Side-chain swaps in a minibinder against a Syntrophomonas YdhG-like protein

The target is a YdhG-like domain-containing protein from Syntrophomonas.

Target sequence: MVVNRLQNSLEELKSILEQYPEKDGEEYLRFCDNQILRINPEIKIRWARIYGSRWAHLLGNFDDIALKPLRIKLNNNYGILIDNSNSLPPADLQQLIAILKECFEDGPLSGTRDS

Starting minibinder: GEPKPVVYYPLDDDILLPVFVEEDENGELYANIQIPVEMPDGSKKVIELDSPLKEIKGKSKKAKEKILKNPEILFDFLDKREEELKEIVKEALQ

The predicted pose of the binder on its target:
Amino acid sequence: MVVNRLQNSLEELKSILEQYPEKDGEEYLRFCDNQILRINPEIKIRWARIYGSRWAHLLGNFDDIALKPLRIKLNNNYGILIDNSNSLPPADLQQLIAILKECFEDGPLSGTRDS
Amino acid sequence: GEPKPVVYYPLDDDILLPVFVEEDENGELYANIQIPVEMPDGSKKVIELDSPLKEIKGKSKKAKEKILKNPEILFDFLDKREEELKEIVKEALQ
């Protein structure tokens, strides 16, 4: 039997992202990006390092110009930009954001001097 | 490959400017600041502003790598131009 429920895919994504052993730095962002695109290849997501109010590009393609991308701060050090947020199911987008905020929650590895 | 932004510069509430670092024909670096705007009729356009990075000396490849490792260099440059960028956006929306 094949189960093709979007909600099950996001719950599985959460488990996969939470179990990744080294949640530090750009490697984790690349892992998250890859897993997200496997579930939704249509999402236009970019990843950045936060320097106060200013964001430096880390990962993702800039292949479509969004006038006002959805800007989400995940923690003190990392954030995402979503260029096509208006074309995504709102409930799935909200769940994805919640998953990412939880996975990037501040801790010893997420922006401390231990990184 | 396809060019990638170096930084995203916040200008106002929800306006975020992607900024690229490129070389001109003489190998001199410049900032390409892209200003996406939505006109009142719903159409989209991108205003591009090319600004020479005159304060950064040395060979362009090494100078670009220095900026990538320390994006504060580019933020400092952009901070000096913030009011000009705001005026350009304001005029584009009229």

All structures and effects on binding described here are computed estimates, and none has been tested by experiment.

In the first trial, with Asp13→Tyr + Pro71→Met, the binder is predicted to hold the target far less firmly. Binder Asp13, in a loop, only grazes target Arg71, while Pro71, in the second helix, rests against target Tyr51 and Ala56. The variant has no reliably placed complex. A long methionine may fit poorly where a compact ring sat, but either swap could be responsible. The starting design remains the running best.

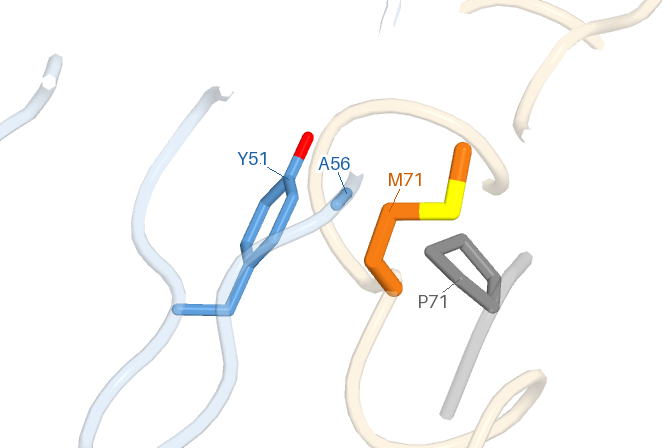
Pro71→Met near target Tyr51 and Ala56, with the old side chain in gray, the new one in orange and target residues in blue. Here and below, any dashes link polar atoms that lie close in one sampled model; a bond that most other predictions lack is treated as absent in the text.

Tyr8→Thr + Pro10→Asp pushes predicted binding sharply downward. Tyr8, in the binder's first strand, hydrogen-bonds to target Arg46 and His57, lies against both as well as Ala48, Trp55 and Leu81, and pairs its backbone with Trp55. Binder Pro10 meets target Ser53 and Arg54. No dependable binding arrangement emerges, plausibly because threonine cannot match the aromatic ring's reach, though the added aspartate may also contribute.

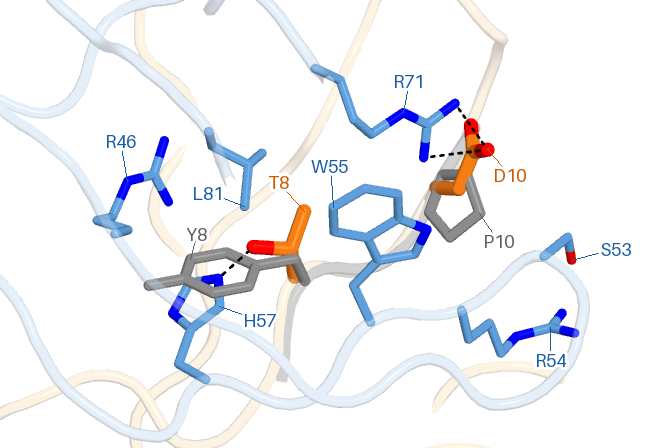
Tyr8→Thr + Pro10→Asp, with target Arg46, Ser53, Arg54, Trp55 and His57.

The modeled affinity conferred by Lys44→Glu + Pro71→Gln trails that of the running best by a wide margin. Lys44, in the binder's fourth strand, has no persistent target contact, whereas glutamine at 71 brings a polar group to a site against target Tyr51 and Ala56. The complex is again uncertain. The two Pro71 replacements together suggest a preference for proline, although neither is tested alone.

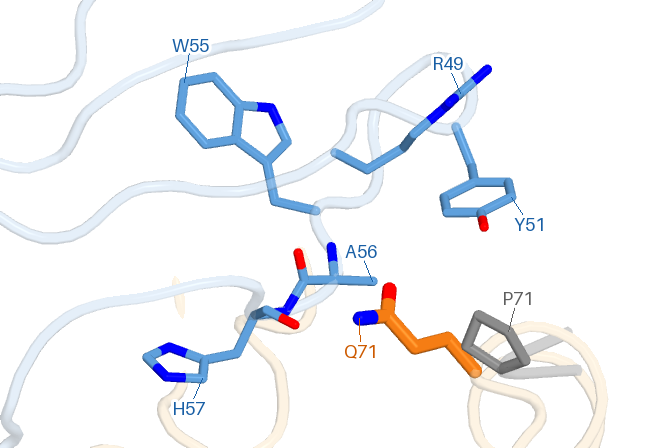
Pro71→Gln laid onto the earlier design's pose, near target Tyr51, Trp55 and Ala56.

For Lys44→Ile + Asp79→Leu, the predicted call is better binding. Ile44 brushes target Asp64 and Ile65, while Leu79, in the second helix, gives up a salt bridge with target Arg54 and only skims that residue. Elsewhere, binder Ile15 settles against target Leu67 and Lys68, and binder Leu16 gains a backbone hydrogen bond with Leu67. Binder Tyr9 and Pro10 lose their contacts around target Ser53 and Arg54. Closer engagement of the target loop carrying Leu67 may outweigh these losses. Both swaps enter the running best.

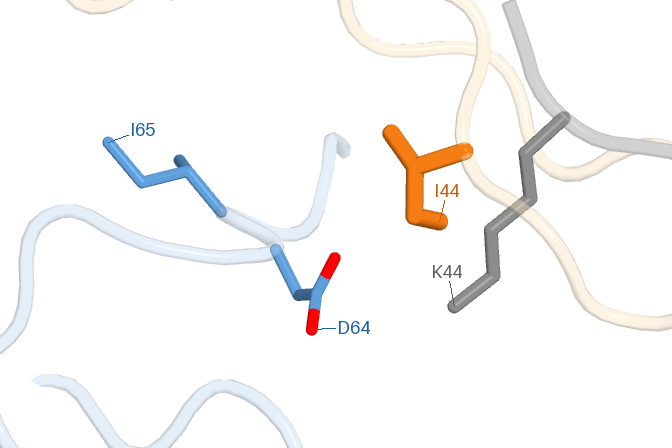
Lys44→Ile near target Asp64 and Ile65, with the old binder laid onto the new pose.

The Ile44→Ser + Phe75→Tyr variant is dropped, as it is predicted to bind the target far worse. Phe75, in the binder's second helix, leans on target Arg54 and Trp55. Tyrosine adds a hydroxyl that the site may not accommodate, and serine removes the nonpolar bulk near target Ile65. With no trustworthy model of the complex, these effects cannot be separated.

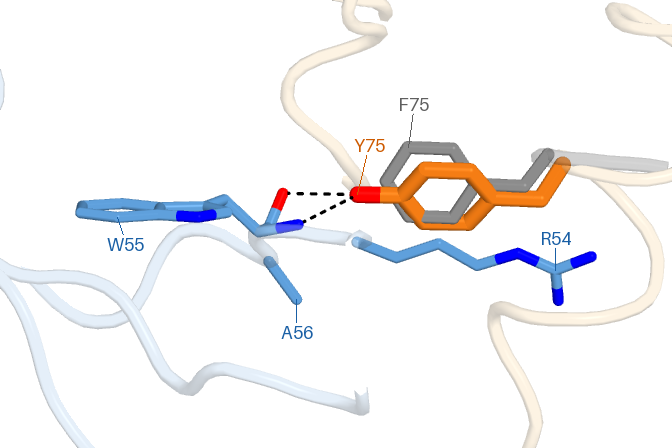
Phe75→Tyr beside target Arg54, Trp55 and Ala56.

Ile44→Val + Glu72→Gln greatly weakens computed binding to the target. The shorter Val44 no longer reaches target Asp64 and Ile65. In the second helix, Gln72 exchanges a salt bridge with target Arg54 for a hydrogen bond and touches target Tyr51. Binder Leu16 loses its backbone bond to target Leu67 and its contact with Pro69, and binder Pro36 parts from target Ile65. Loosening along this loop may explain the decline.

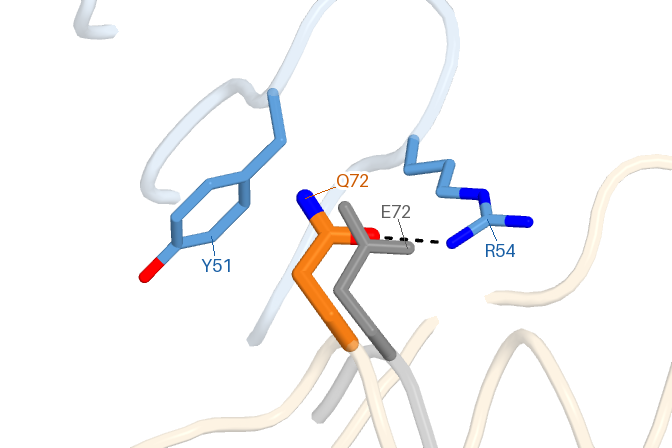
Glu72→Gln beside target Tyr51 and Arg54.

With Phe75→Leu + Asp76→Asn, the binder is expected to hold the target much less firmly. The pair removes both the aromatic ring against target Arg54 and Trp55 and the charge through which binder Asp76 forms a salt bridge with Arg54. The variant's position on the target is unresolved. Leucine may be a poor substitute for a flat ring here, although the lost charge confounds that reading.

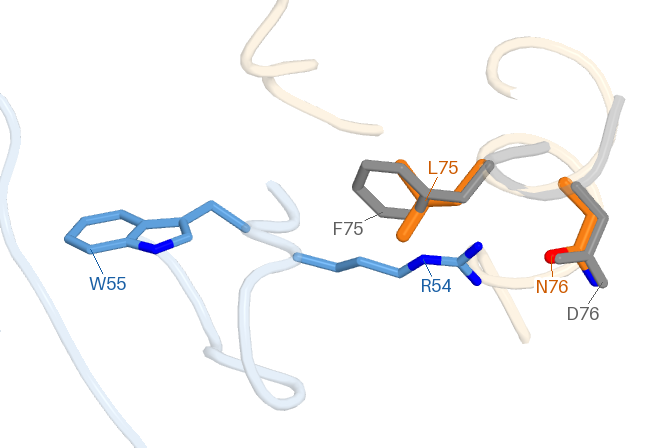
Phe75→Leu + Asp76→Asn laid onto the earlier design's pose, near target Arg54 and Trp55.

Pro36→Asp + Phe75→Glu drives predicted binding steeply downward. Pro36, in the binder's third strand, sits against target Ile65 and Leu67, which offer nonpolar surface and no complementary charge. Glu75 could in principle pair with target Arg54, but cannot replace a ring against Trp55. No credible complex results, consistent with a cost for placing charges at packed sites.

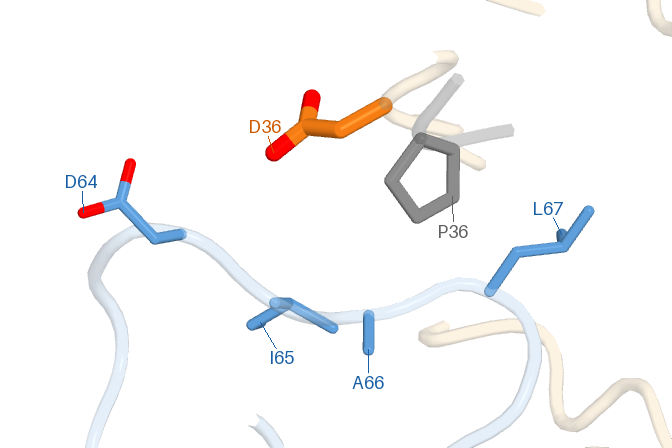
Pro36→Asp laid onto the earlier design's pose, near target Asp64, Ile65, Ala66 and Leu67.

The predicted affinity conferred by Pro36→Leu + Leu79→Gln falls far short of that of the running best. Leucine keeps position 36 nonpolar opposite target Ile65 and Leu67, and glutamine replaces a residue that hardly meets target Arg54, yet the binder finds no well-defined placement. Proline's compact shape or backbone constraint may matter beyond its hydrophobicity, though a role for Gln79 is not excluded.

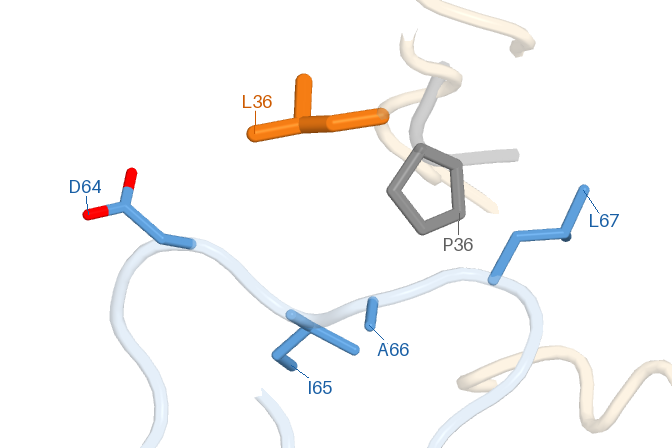
Pro36→Leu near target Ile65, Ala66 and Leu67.

For Pro5→Leu, the computed call is much better binding. Pro5, in the binder's first strand, touches target His57 and Phe62, but Leu5 makes no lasting target contact. Instead, neighboring Val6 takes up both partners, and binder Tyr9 regains target Arg54. The benefit therefore appears indirect, perhaps because removing proline lets the strand seat more comfortably. It comes despite the loss of the salt bridges from binder Glu72 and Asp76 to Arg54, suggesting that these are dispensable. Leu5 joins the running best.

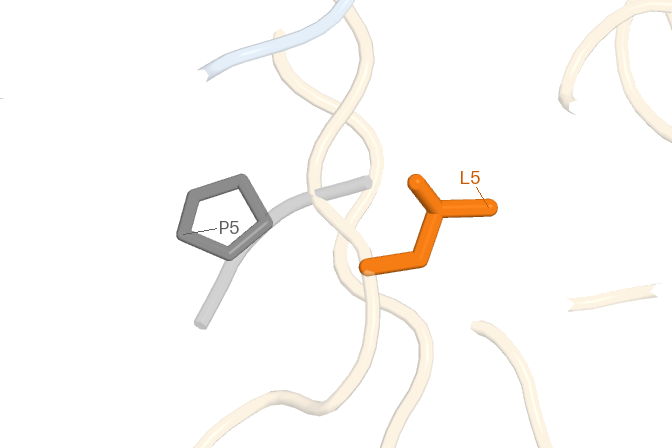
Pro5→Leu with the old binder laid onto the new pose, and no target residue close enough to be drawn.

The Asp13→Tyr + Leu16→Trp variant is set aside, with far worse predicted binding. Asp13 now makes a backbone-mediated hydrogen bond to target Lys68, which Tyr13 loses. Leu16, in the second strand, pairs its backbone with target Leu67 and nestles against Pro69, Arg71 and Leu81. Trp16 reaches target Trp55 and retains Arg71 but gives up the rest, so the larger ring may be displacing the strand from the target loop.

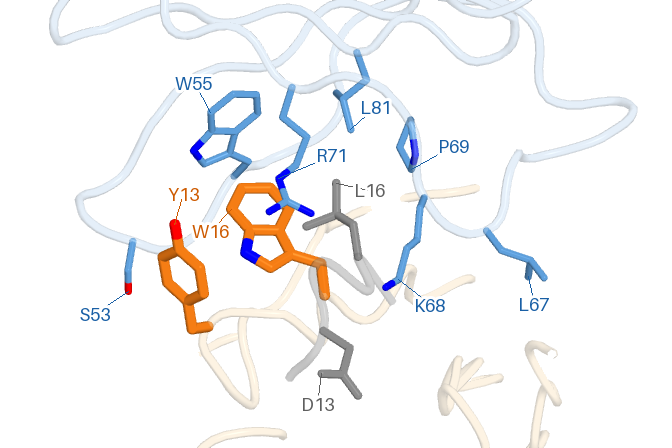
Asp13→Tyr + Leu16→Trp, with target Trp55, Leu67, Lys68, Pro69, Arg71 and Leu81.

Phe20→Leu markedly weakens modeled binding to the target. Phe20, in the binder's second strand, lies against target Phe62, whereas Leu20 has no consistent partner. Because this swap is made alone, the loss can be assigned to position 20, where an aromatic ring probably supplies reach and surface that leucine lacks.

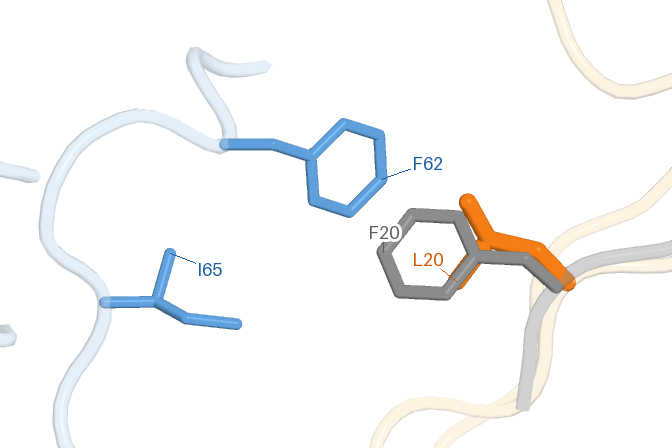
Phe20→Leu near target Phe62 and Ile65.

With Pro10→Gln + Ile15→His, the binder's predicted hold on the target is far less firm. Pro10, which in the running best again contacts target Ser53 and Arg54, gives way to a glutamine that hydrogen-bonds to target Arg71. His15 loses the isoleucine's contacts with target Leu67 and Lys68. Binder Asp14 gains a salt bridge with Lys68 and binder Glu38 touches Leu67, but these additions apparently cannot repay the lost packing.

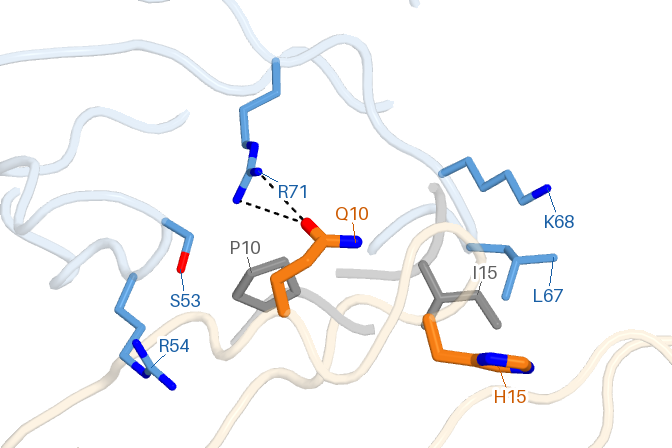
Pro10→Gln + Ile15→His, with target Ser53, Arg54, Leu67, Lys68 and Arg71.

Lys4→Leu + Leu79→Asp pushes expected binding downward. Position 4, in the binder's first strand, stays clear of the target with either side chain, while Asp79 restores the original salt bridge with target Arg54. The contacts do not explain the decline, but recovering this ion pair is evidently not enough to improve the design. Leu79 stays.

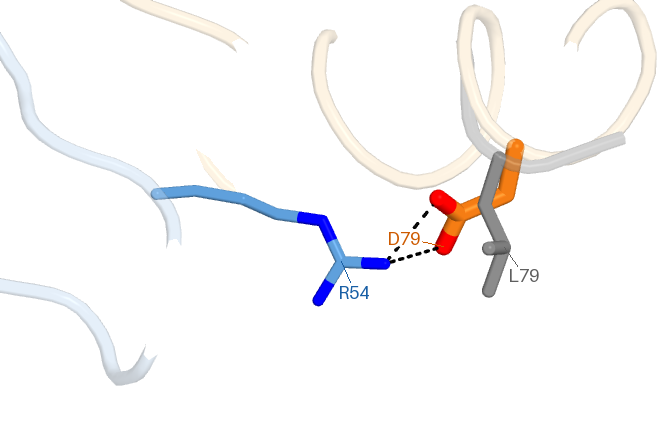
Leu79→Asp beside target Arg54.

The computed affinity conferred by Tyr8→Asn + Leu16→Trp lies far below that of the running best. Asparagine can form hydrogen bonds but lacks the ring that spans target Arg46, Trp55, His57 and Leu81, and tryptophan again adds bulk near target Pro69 and Arg71. The complex cannot be modeled with confidence. Both swaps disturb well-connected positions, so neither can take the blame alone.

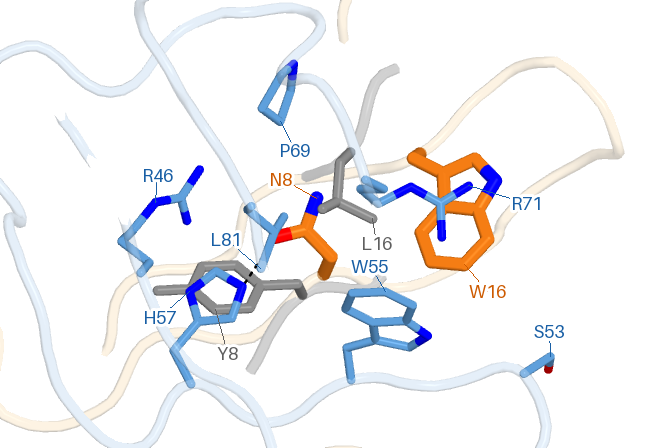
Tyr8→Asn + Leu16→Trp, with target Arg46, Trp55, His57, Pro69, Arg71 and Leu81.

For Val7→Met + Pro36→Trp, the predicted call is much worse binding. Val7, in the binder's first strand, rests on target Ala56, and Pro36 on target Ile65 and Leu67. Both replacements are larger, and no settled binding arrangement is found. Crowding is one possibility, as is the loss of proline's backbone constraint, common to every swap at 36.

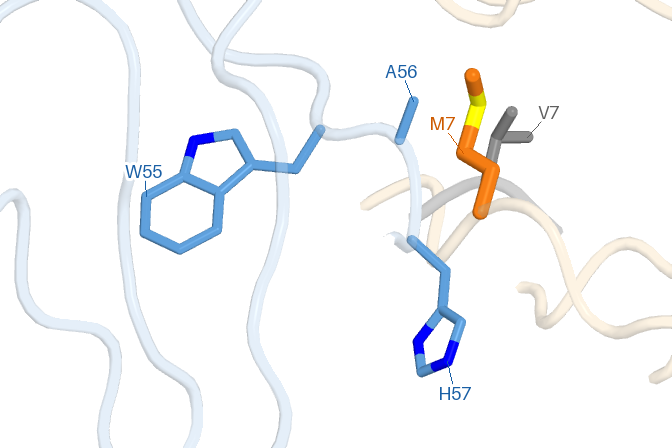
Val7→Met laid onto the earlier design's pose, near target Trp55, Ala56 and His57.

The Phe75→Asp variant is dropped, since it is expected to bind the target far worse. Asp75 forms a salt bridge with target Arg54 but forfeits the ring's packing against Tyr51, Arg54 and Trp55. Binder Pro10 also leaves target Ser53 and Arg54, and binder Pro71 leaves Ala56, although binder Tyr8 gains target Phe62. This single swap suggests that phenylalanine supports the surrounding interface in a way that an ion pair cannot.

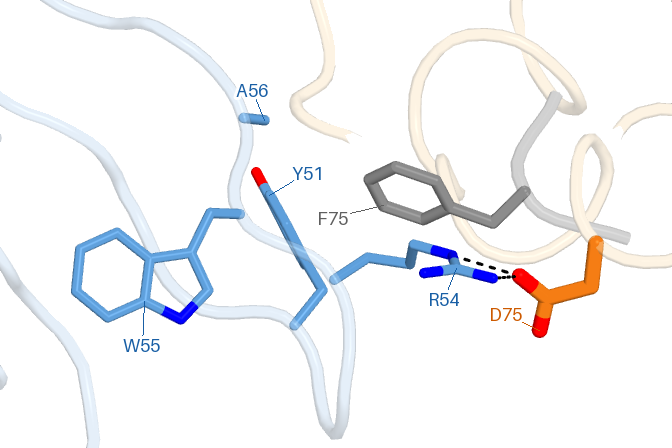
Phe75→Asp among target Tyr51, Arg54, Trp55 and Ala56.

Leu74→Ile + Ile88→Leu strengthens predicted binding to the target. Both positions lie in the binder's second helix, and neither engages the target before or after. Binder Ile35, however, now meets target Leu67, and Ile44 sits more fully against target Asp64. Repacking within the binder may present these residues better, but the two swaps' shares are unknown. Both are carried forward.

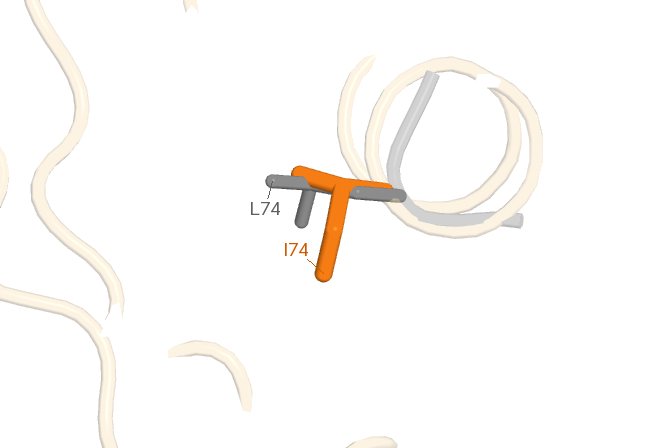
Leu74→Ile, with no target residue close enough to be drawn.

This variant is the best design overall. It carries Pro5→Leu + Lys44→Ile + Leu74→Ile + Asp79→Leu + Ile88→Leu, has a confidently modeled interface and is predicted to bind far better than the starting design.

Final minibinder: GEPKLVVYYPLDDDILLPVFVEEDENGELYANIQIPVEMPDGSIKVIELDSPLKEIKGKSKKAKEKILKNPEIIFDFLLKREEELKELVKEALQ

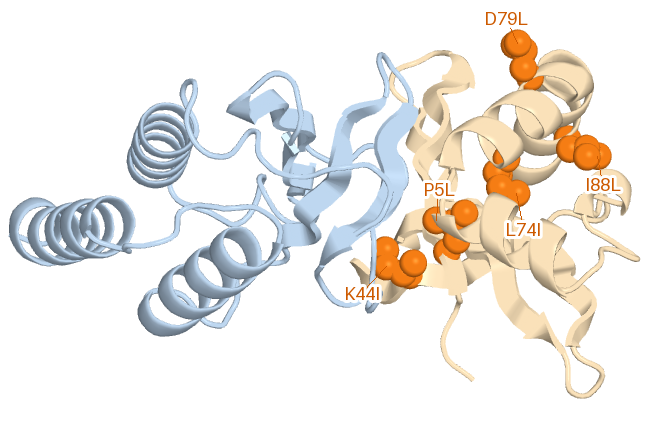
The final complex, with the target in pale blue, the binder in pale orange and side chains that differ from the start as orange spheres.

The predictions favor a binder that pairs its backbone with the target at Val6, Tyr8 and Leu16, opposite target His57, Trp55 and Leu67 respectively. They favor aromatic rings at three binder positions: Phe20 against target Phe62, Phe75 against Tyr51, Arg54 and Trp55, and Tyr8 hydrogen-bonding to Arg46 and His57. Single swaps support the two phenylalanines, while the case for Tyr8 rests on its contacts and on paired swaps. The target loop from Asp64 to Pro69 appears to prefer moderately sized nonpolar partners, namely binder Ile15, Leu16, Ile35, Pro36 and Ile44. Compact Val7, Pro10 and Pro71 also seem worth retaining, though none is tested alone.

The models argue against proline at binder position 5, probably against extra bulk at 16 and 36, and against trading close packing for a hydrogen bond or a salt bridge, particularly to target Arg54. The favorable swaps themselves touch the target little or not at all, suggesting that the predictions reward keeping the main contacts and adjusting the residues around them.